# Fitting a helical minibinder to a DUF3718 protein

A surface that mixes oily side chains with hydroxyls, charges and exposed backbone makes conflicting demands. A binder has to cover the hydrophobic part without stranding the polar groups beside it, which give up their water and need new partners. Here that surface belongs to a DUF3718 domain-containing protein from Thalassotalea, and the binder is an 82-residue helical minibinder.

Target sequence, possibly one domain of the protein: MKTLLLTLSLTTTGFLTLLTNHVQATPMDSYLEKSLIAVCKSTMKGNLLNFSRTLKYYHLTDKTIANGLVCNGSEVTEFARKHGAYKIANRLDKHLHSSTSITDIAAVNKMSITFKE

Starting binder: SAKARAENYLQQIFFQLMNLQDEAEEELKETKKALKKAQKSGASKEEIKELKAEIKILKAIIKAAKKGKKFVAKLKKIVANA

A model of the two together, with the target as the first chain:
């Protein structure tokens, strides 16, 4: 029972985090956009520990970020490489090859974030 | 425009379902490892039963997330063609 409750709590916490952004008058997209801007910025800075902490804070997975995020016109892995963040790029690259779903990589399913560097 | 807002909203829902699926798959992998370790170490029947129940729940979440992604993808096409 203890492990089952912890699993449900972790799932519920992630779901509740998404729901709490709805208490603002704005759509859910403003919280998600803020989180993805933070991910793009942490990627650009290249500090692996800070990147990990950013993903954990927003309850985001490497796989989703690698396959679903575009930063300033570049897929996040490419964005990392452009900024010399090679450790982050290599970490994300592993998830680009772990999926057989090419449709999950299609541009229509990606979040594109634009921000001032 | 209302169309652009709907497309953005559906795209965000799809991204969140993608993340839910990926989180559940990571947890499933970890829970399967924990079950194998518990079986090898001679853990109680109750502990093993709990781990197996967690695996069942995680598989159901993954299935629901996959179905949700398919449904949202259909809605995105309808809105895009309106």

All structures and outcomes here are computed, and none reflects a measured affinity.

The starting design engages the target through its first helix. Binder F15 lies among target L32, L36, T64, G68 and M111, while binder N19 and D22 hydrogen-bond around target T64. Each design is compared with the parent, meaning the best design up to that point.

## 1. K69R

K69R is predicted to be neutral. Binder K69, on the second helix, only grazes target D104, and arginine keeps the charge but finds no lasting partner. The binder moves, bringing its E54 against target M1, to no net advantage. The starting design remains the parent.

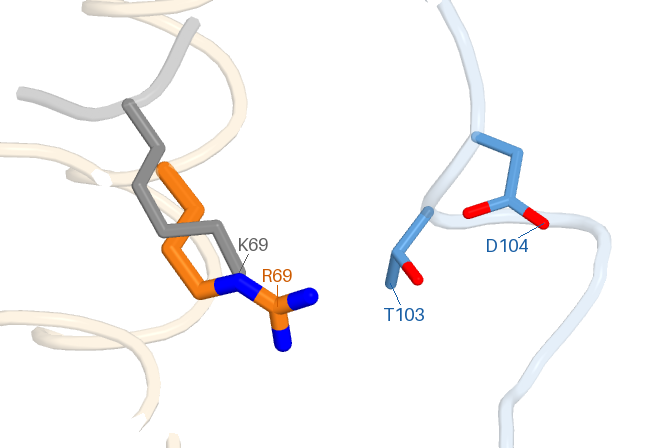
K69R near target T103 and D104, with the old side chain gray, the new one orange and target residues blue. These views use one predicted model apiece and draw its polar contacts as dashes; the text goes by what most predictions agree on, which may be fewer bonds.

## 2. N19Q/E54Y/I57F

N19Q/E54Y/I57F is predicted to be tolerated, without a gain, and is not kept. Binder N19 hydrogen-bonds to the backbone of target H59 and T61 and to the side chains of T61 and T64. Glutamine, one methylene longer, bonds instead to the target backbone at Y58 and H59. As the binder resettles, its Y54 and F57 reach target L4 and L8 from previously idle positions. These contacts may offset the lost bonds, or the glutamine may simply be adequate.

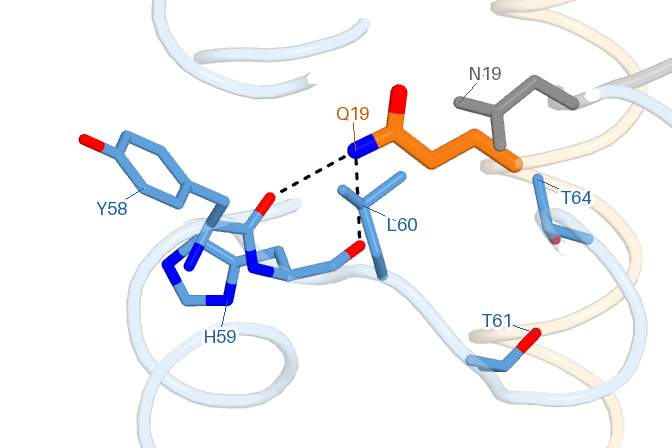
N19Q beside target Y58, H59, L60, T61 and T64.

## 3. F14H/F15V/I61V

The model finds F14H/F15V/I61V far less likely to bind. In the parent, binder F14 rests against target N109, F15 fills the hydrophobic patch around target L32 and L36, and I61 has no stable contact. The variant cannot be placed reliably, so its contacts are unknown. Valine is probably too short to replace the ring and is a poorer helix former, but the other mutations may share the blame.

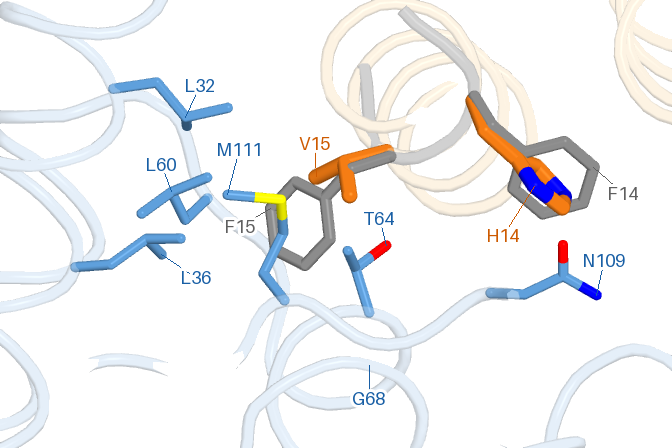
F15V and F14H laid onto the parent's pose, with target L32, L36, T64, G68, N109 and M111.

## 4. Q12F/E50P/L58A

Q12F/E50P/L58A comes out behind in the prediction. Binder Q12 hydrogen-bonds to the backbone of target D29 and lies against D29, L32 and M111. Phenylalanine still meets D29 and L32 in an altered pose, but cannot make that bond and loses M111. Binder positions 50 and 58 make no stable target contact before or after, although a proline and a shortened leucine could both weaken the second helix.

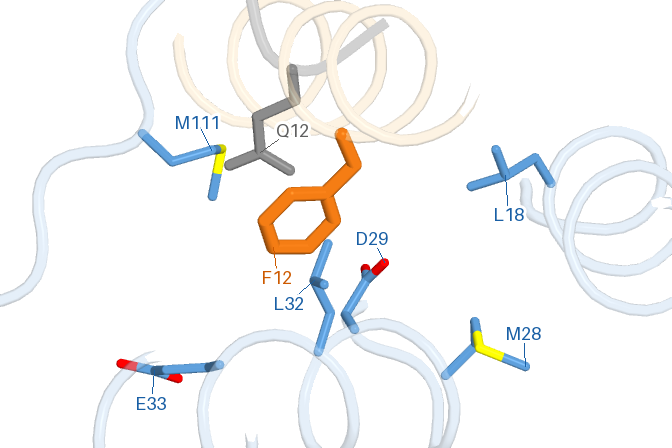
Q12F among target M28, D29, L32, E33 and M111.

## 5. Q12K

Q12K leaves the prediction essentially unchanged. Lysine keeps the glutamine's contacts with target D29, L32 and M111, and trades the backbone hydrogen bond for salt bridges to D29 and E33. A long side chain with a donor at its tip seems to suit this acidic rim, though the cost of desolvating the charges may cancel their attraction. The parent keeps Q12.

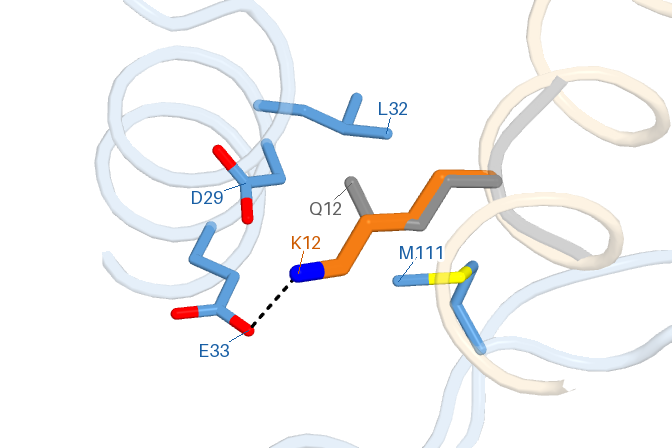
Q12K near target D29, L32, E33 and M111, with the parent laid onto the new pose.

## 6. E54A/I57F/K69H

E54A/I57F/K69H is a predicted loss. On the binder's second helix, A54 now brushes target T7 and F57 meets target T11, while H69 loses the lysine's faint contact with D104. The repositioned binder also brings its E27 to target L10 and its L51 to target T3. Contacts are mostly gained, so they do not explain the decline.

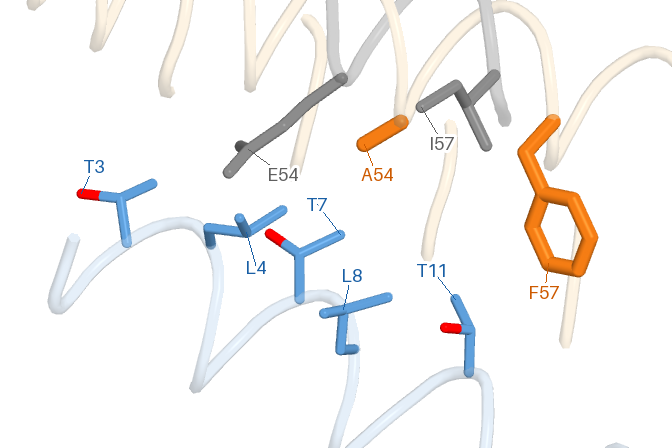
E54A and I57F facing target T3, L4, T7, L8 and T11.

## 7. Q11E/F15Y/D22S

Q11E/F15Y/D22S is predicted to be severely damaging, and yields no trustworthy arrangement of the complex. Each mutation disturbs an existing contact. Binder Q11 bonds to the backbone of target K110, and glutamate lacks its amide donor. Tyrosine would push a hydroxyl into the hydrophobic patch occupied by binder F15. Serine lacks the charge and reach of binder D22, which bonds to both the backbone and side chain of target T64. Any of these could contribute.

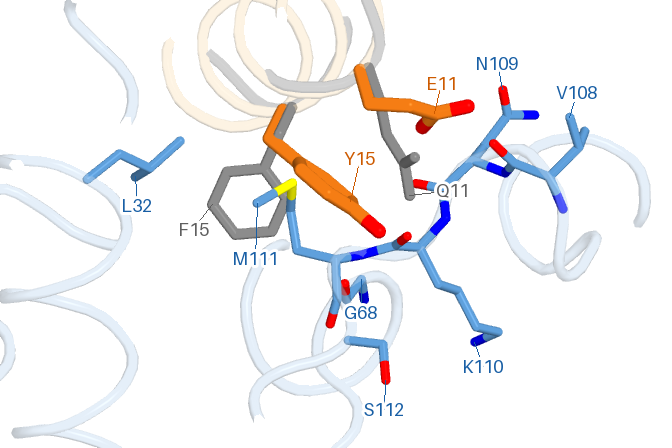
F15Y and Q11E laid onto the parent's pose, near target L32, G68, N109, K110 and M111.

## 8. Q11T/E27Q/E50A

Q11T/E27Q/E50A is predicted to be beneficial and becomes the parent. Binder T11 gives up the glutamine's contacts with target K110 and M111 and sits against N109. Binder Q27, unlike the glutamate before it, engages the target, bonding to the backbone of T11 and touching G14. Binder A50 makes no lasting contact.

The binder also reorients, so that its E23 bonds to target H22, its L51 meets target L8 and its E54 meets target F15. Broader contact with the target's N-terminal region may underlie the gain, but no single mutation can be credited.

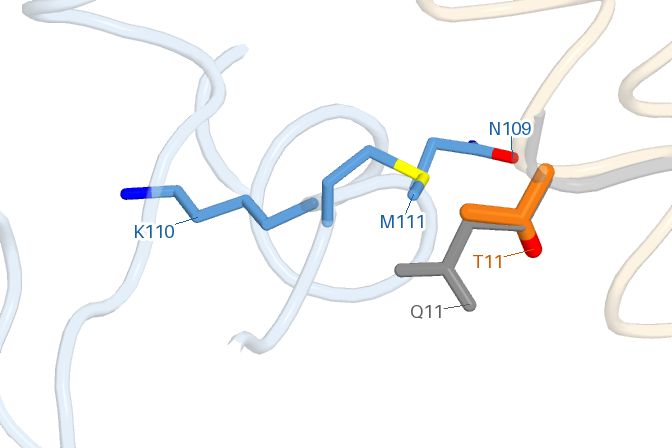
Q11T beside target N109, K110 and M111, with the previous parent laid onto the new pose.

## 9. E23S

E23S comes out ahead in the prediction and is carried forward. Binder E23 lies against target L18 and T61 and bonds to H22, whereas serine only skims T61. The backbone hydrogen bonds made by binder Q12 and Q27 also disappear, as does the contact of binder L51 with target L8. These losses do not account for an improvement. Possibly a carboxylate is costly to confine beside a leucine, and the small neutral side chain relieves that cost.

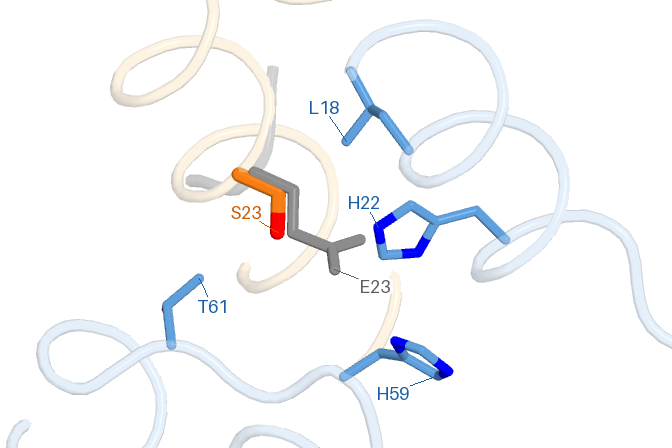
E23S near target L18, H22, H59 and T61.

## 10. Q16M

With Q16M, the predicted effect is neutral. Binder Q16 rests against target M28, while methionine makes only glancing contact with L32. The binder shifts and its K69 forms a salt bridge with target D104, but the parent stands. Hydrophobicity at this position seems insufficient by itself to help.

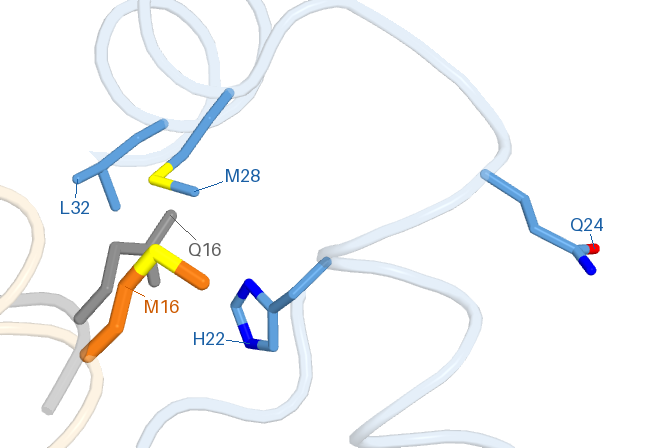
Q16M among target H22, Q24, M28 and L32.

## 11. T11Q

The reversion T11Q makes the design neither more nor less likely to bind, by the model. Glutamine retains the threonine's contact with target N109, bonds to its backbone and reaches K110 and M111. Elsewhere, binder Q12 bonds to target D29 and binder M18 meets N67. Either residue therefore serves in this background, which suggests that threonine is not essential to the gain in design 8. The parent retains T11.

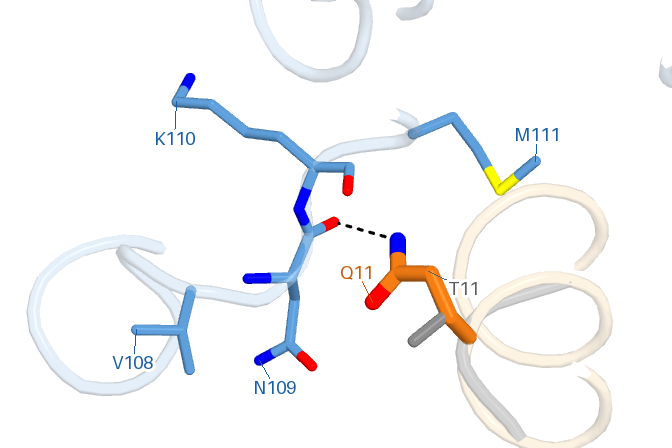
T11Q beside target V108, N109, K110 and M111, with the parent laid onto the new pose.

## 12. N19Y/Q27I/L58A

N19Y/Q27I/L58A is predicted to be strongly deleterious, and the model cannot settle on a binding mode. In the parent, binder Q27 scarcely reaches target T11 and binder L58 has no stable contact, whereas N19 is closely bonded to target H59, T61 and T64. A bulky ring is unlikely to reproduce that amide's geometry, making N19Y the leading suspect. However, L58A also appears in the predicted loss of design 4 and cannot be cleared.

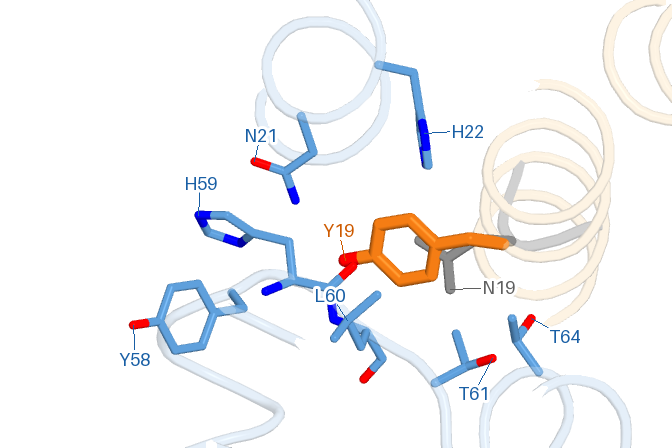
N19Y laid onto the parent's pose, with target H22, Y58, H59, L60, T61 and T64.

## 13. Q16D

Q16D is predicted to be tolerated and leaves the parent in place. Aspartate lies against target H22 where glutamine meets M28. With the accompanying movement, binder Y9 reaches target A25, and binder Q12 trades its packing against target D29 for a backbone hydrogen bond. Position 16 accepts amide, thioether and carboxylate alike, as one would expect at an adaptable edge of the interface.

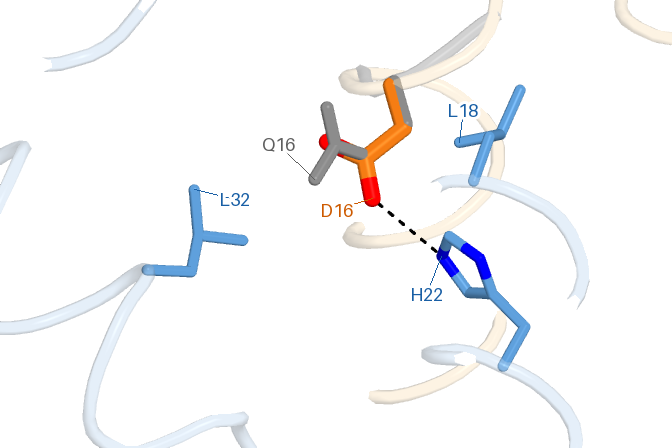
Q16D near target L18, H22 and L32, with the parent laid onto the new pose.

## 14. T11S/F14Y/M18I

T11S/F14Y/M18I falls far behind in the prediction. Binder S11 loses the threonine's contact with target N109 and only brushes M111, while Y14 stays against N109 as phenylalanine does. Binder M18 lies against target T64 and bonds to it through its own backbone, but isoleucine makes only slight contact with T64 and N109.

The displaced binder also loses the bond from its N19 backbone to target T64 and that from its K76 to the target V108 backbone. New contacts, including a salt bridge from binder D22 to target K63, do not compensate. A β-branched residue at 18 may hold the helix away from T64, although that mutation is not isolated.

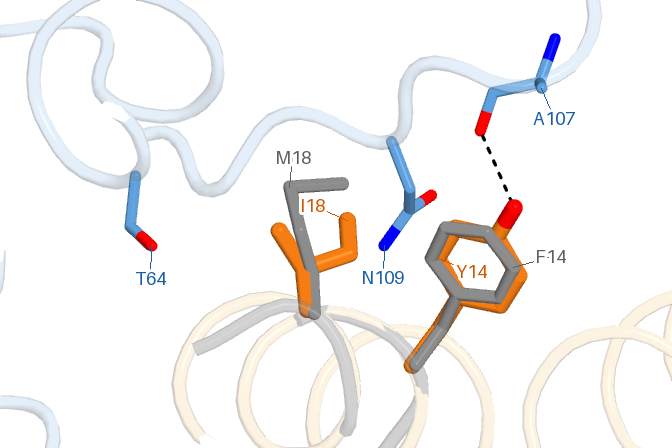
F14Y and M18I near target T64, A107 and N109, with the parent laid onto the new pose.

## 15. L20H/Q27N/E54Y

L20H/Q27N/E54Y brings no predicted gain or loss and is not retained. In the parent, binder L20 and Q27 lightly touch target L18 and T11, respectively, and binder E54 lies against target T11. After the binder readjusts, none of the replacements holds a contact. These peripheral interactions apparently contribute little in this parent.

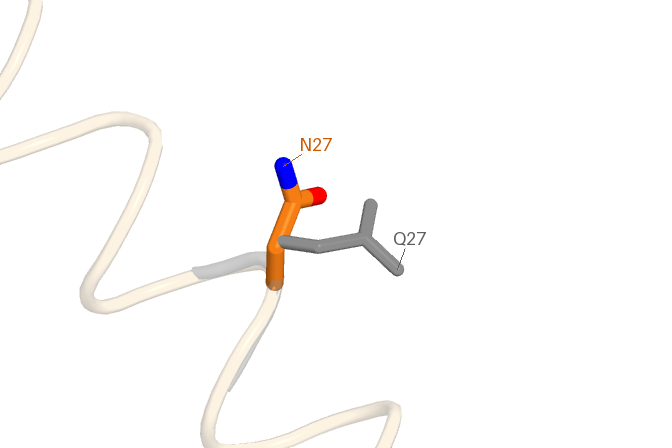
Q27N with the parent laid onto the new pose and no target residue close enough to draw.

## 16. A2P/Q16M/L20M

A2P/Q16M/L20M is predicted to be advantageous and becomes the parent. Binder M16 meets target L18 in place of the glutamine's contact with M28, and M20 reaches target F15 where leucine only grazes L18. Flexible, unbranched methionines are well suited to such an uneven hydrophobic surface. Binder position 2 stays off the target before and after.

In the new pose, binder F14 also meets target T103 and D104, and binder M18 reaches D104. Since Q16M alone is neutral on the same parent, the gain presumably needs L20M, A2P or a combination.

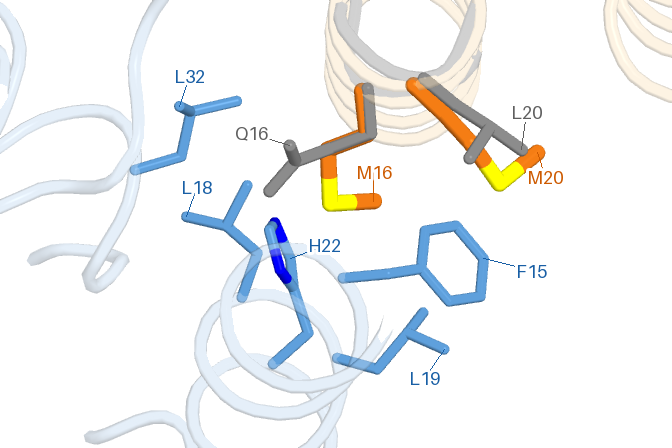
Q16M and L20M among target F15, L18, L19, H22 and L32, with the previous parent laid onto the new pose.

## 17. D22W

D22W produces a large predicted loss. Binder D22 sits against target T61 and K63 and hydrogen-bonds to the backbone and hydroxyl of T64. Tryptophan lies across K63, T64 and N67 but makes neither bond. The binder moves, and its F14 and M18 lose their contacts in the target T103–D104 region. This mutation stands alone, so it gives direct evidence that a large ring is a poor substitute for the compact acceptor here.

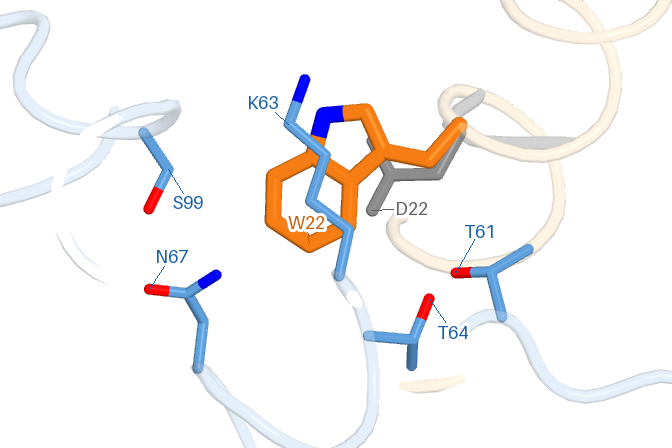
D22W beside target T61, K63, T64 and N67, with the parent laid onto the new pose.

## What the predictions favor

Design 16 is the best overall, with a confidently modelled interface and a large predicted gain over the start. It carries A2P/Q11T/Q16M/L20M/E23S/E27Q/E50A.

Final binder: SPKARAENYLTQIFFMLMNMQDSAEEQLKETKKALKKAQKSGASKEEIKALKAEIKILKAIIKAAKKGKKFVAKLKKIVANA

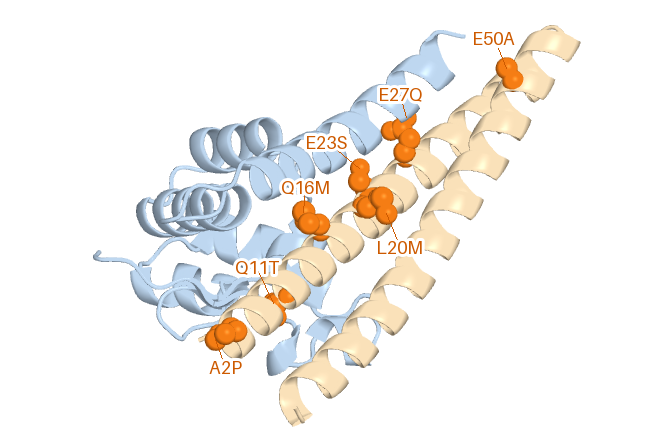
The final complex, with the target pale blue, the binder pale orange and side chains that differ from the start as orange spheres.

The predictions favor a first helix that pairs a hydrophobic anchor with compact polar groups. Binder F15 fills the patch formed by target L32, L36, T64, G68 and M111, with F14 and M18 nearby against target T103, D104, N109 and T64. Binder N19 supplies an amide to target H59, T61 and T64, and D22 supplies a small acceptor to T64. The evidence is cleanest at 22, since positions 14, 15, 18 and 19 change only alongside others.

The margins are more permissive. Binder position 11 takes threonine or glutamine, 12 takes glutamine or lysine beside target D29 and E33, and 23 does better with serine than glutamate. Methionines at 16 and 20 cover target L18 and F15, although 16 also accepts polar residues. In the final model, binder E25 and K69 form salt bridges with target K63 and D104, binder K76 bonds to the target V108 backbone, and binder Q27, E54 and L58 gather around target T7.

Above all, the predictions argue against bulky aromatics in the polar cluster at binder positions 22 and, less certainly, 19. They also suggest avoiding a smaller or hydroxylated side chain at 15 and β-branching at 18.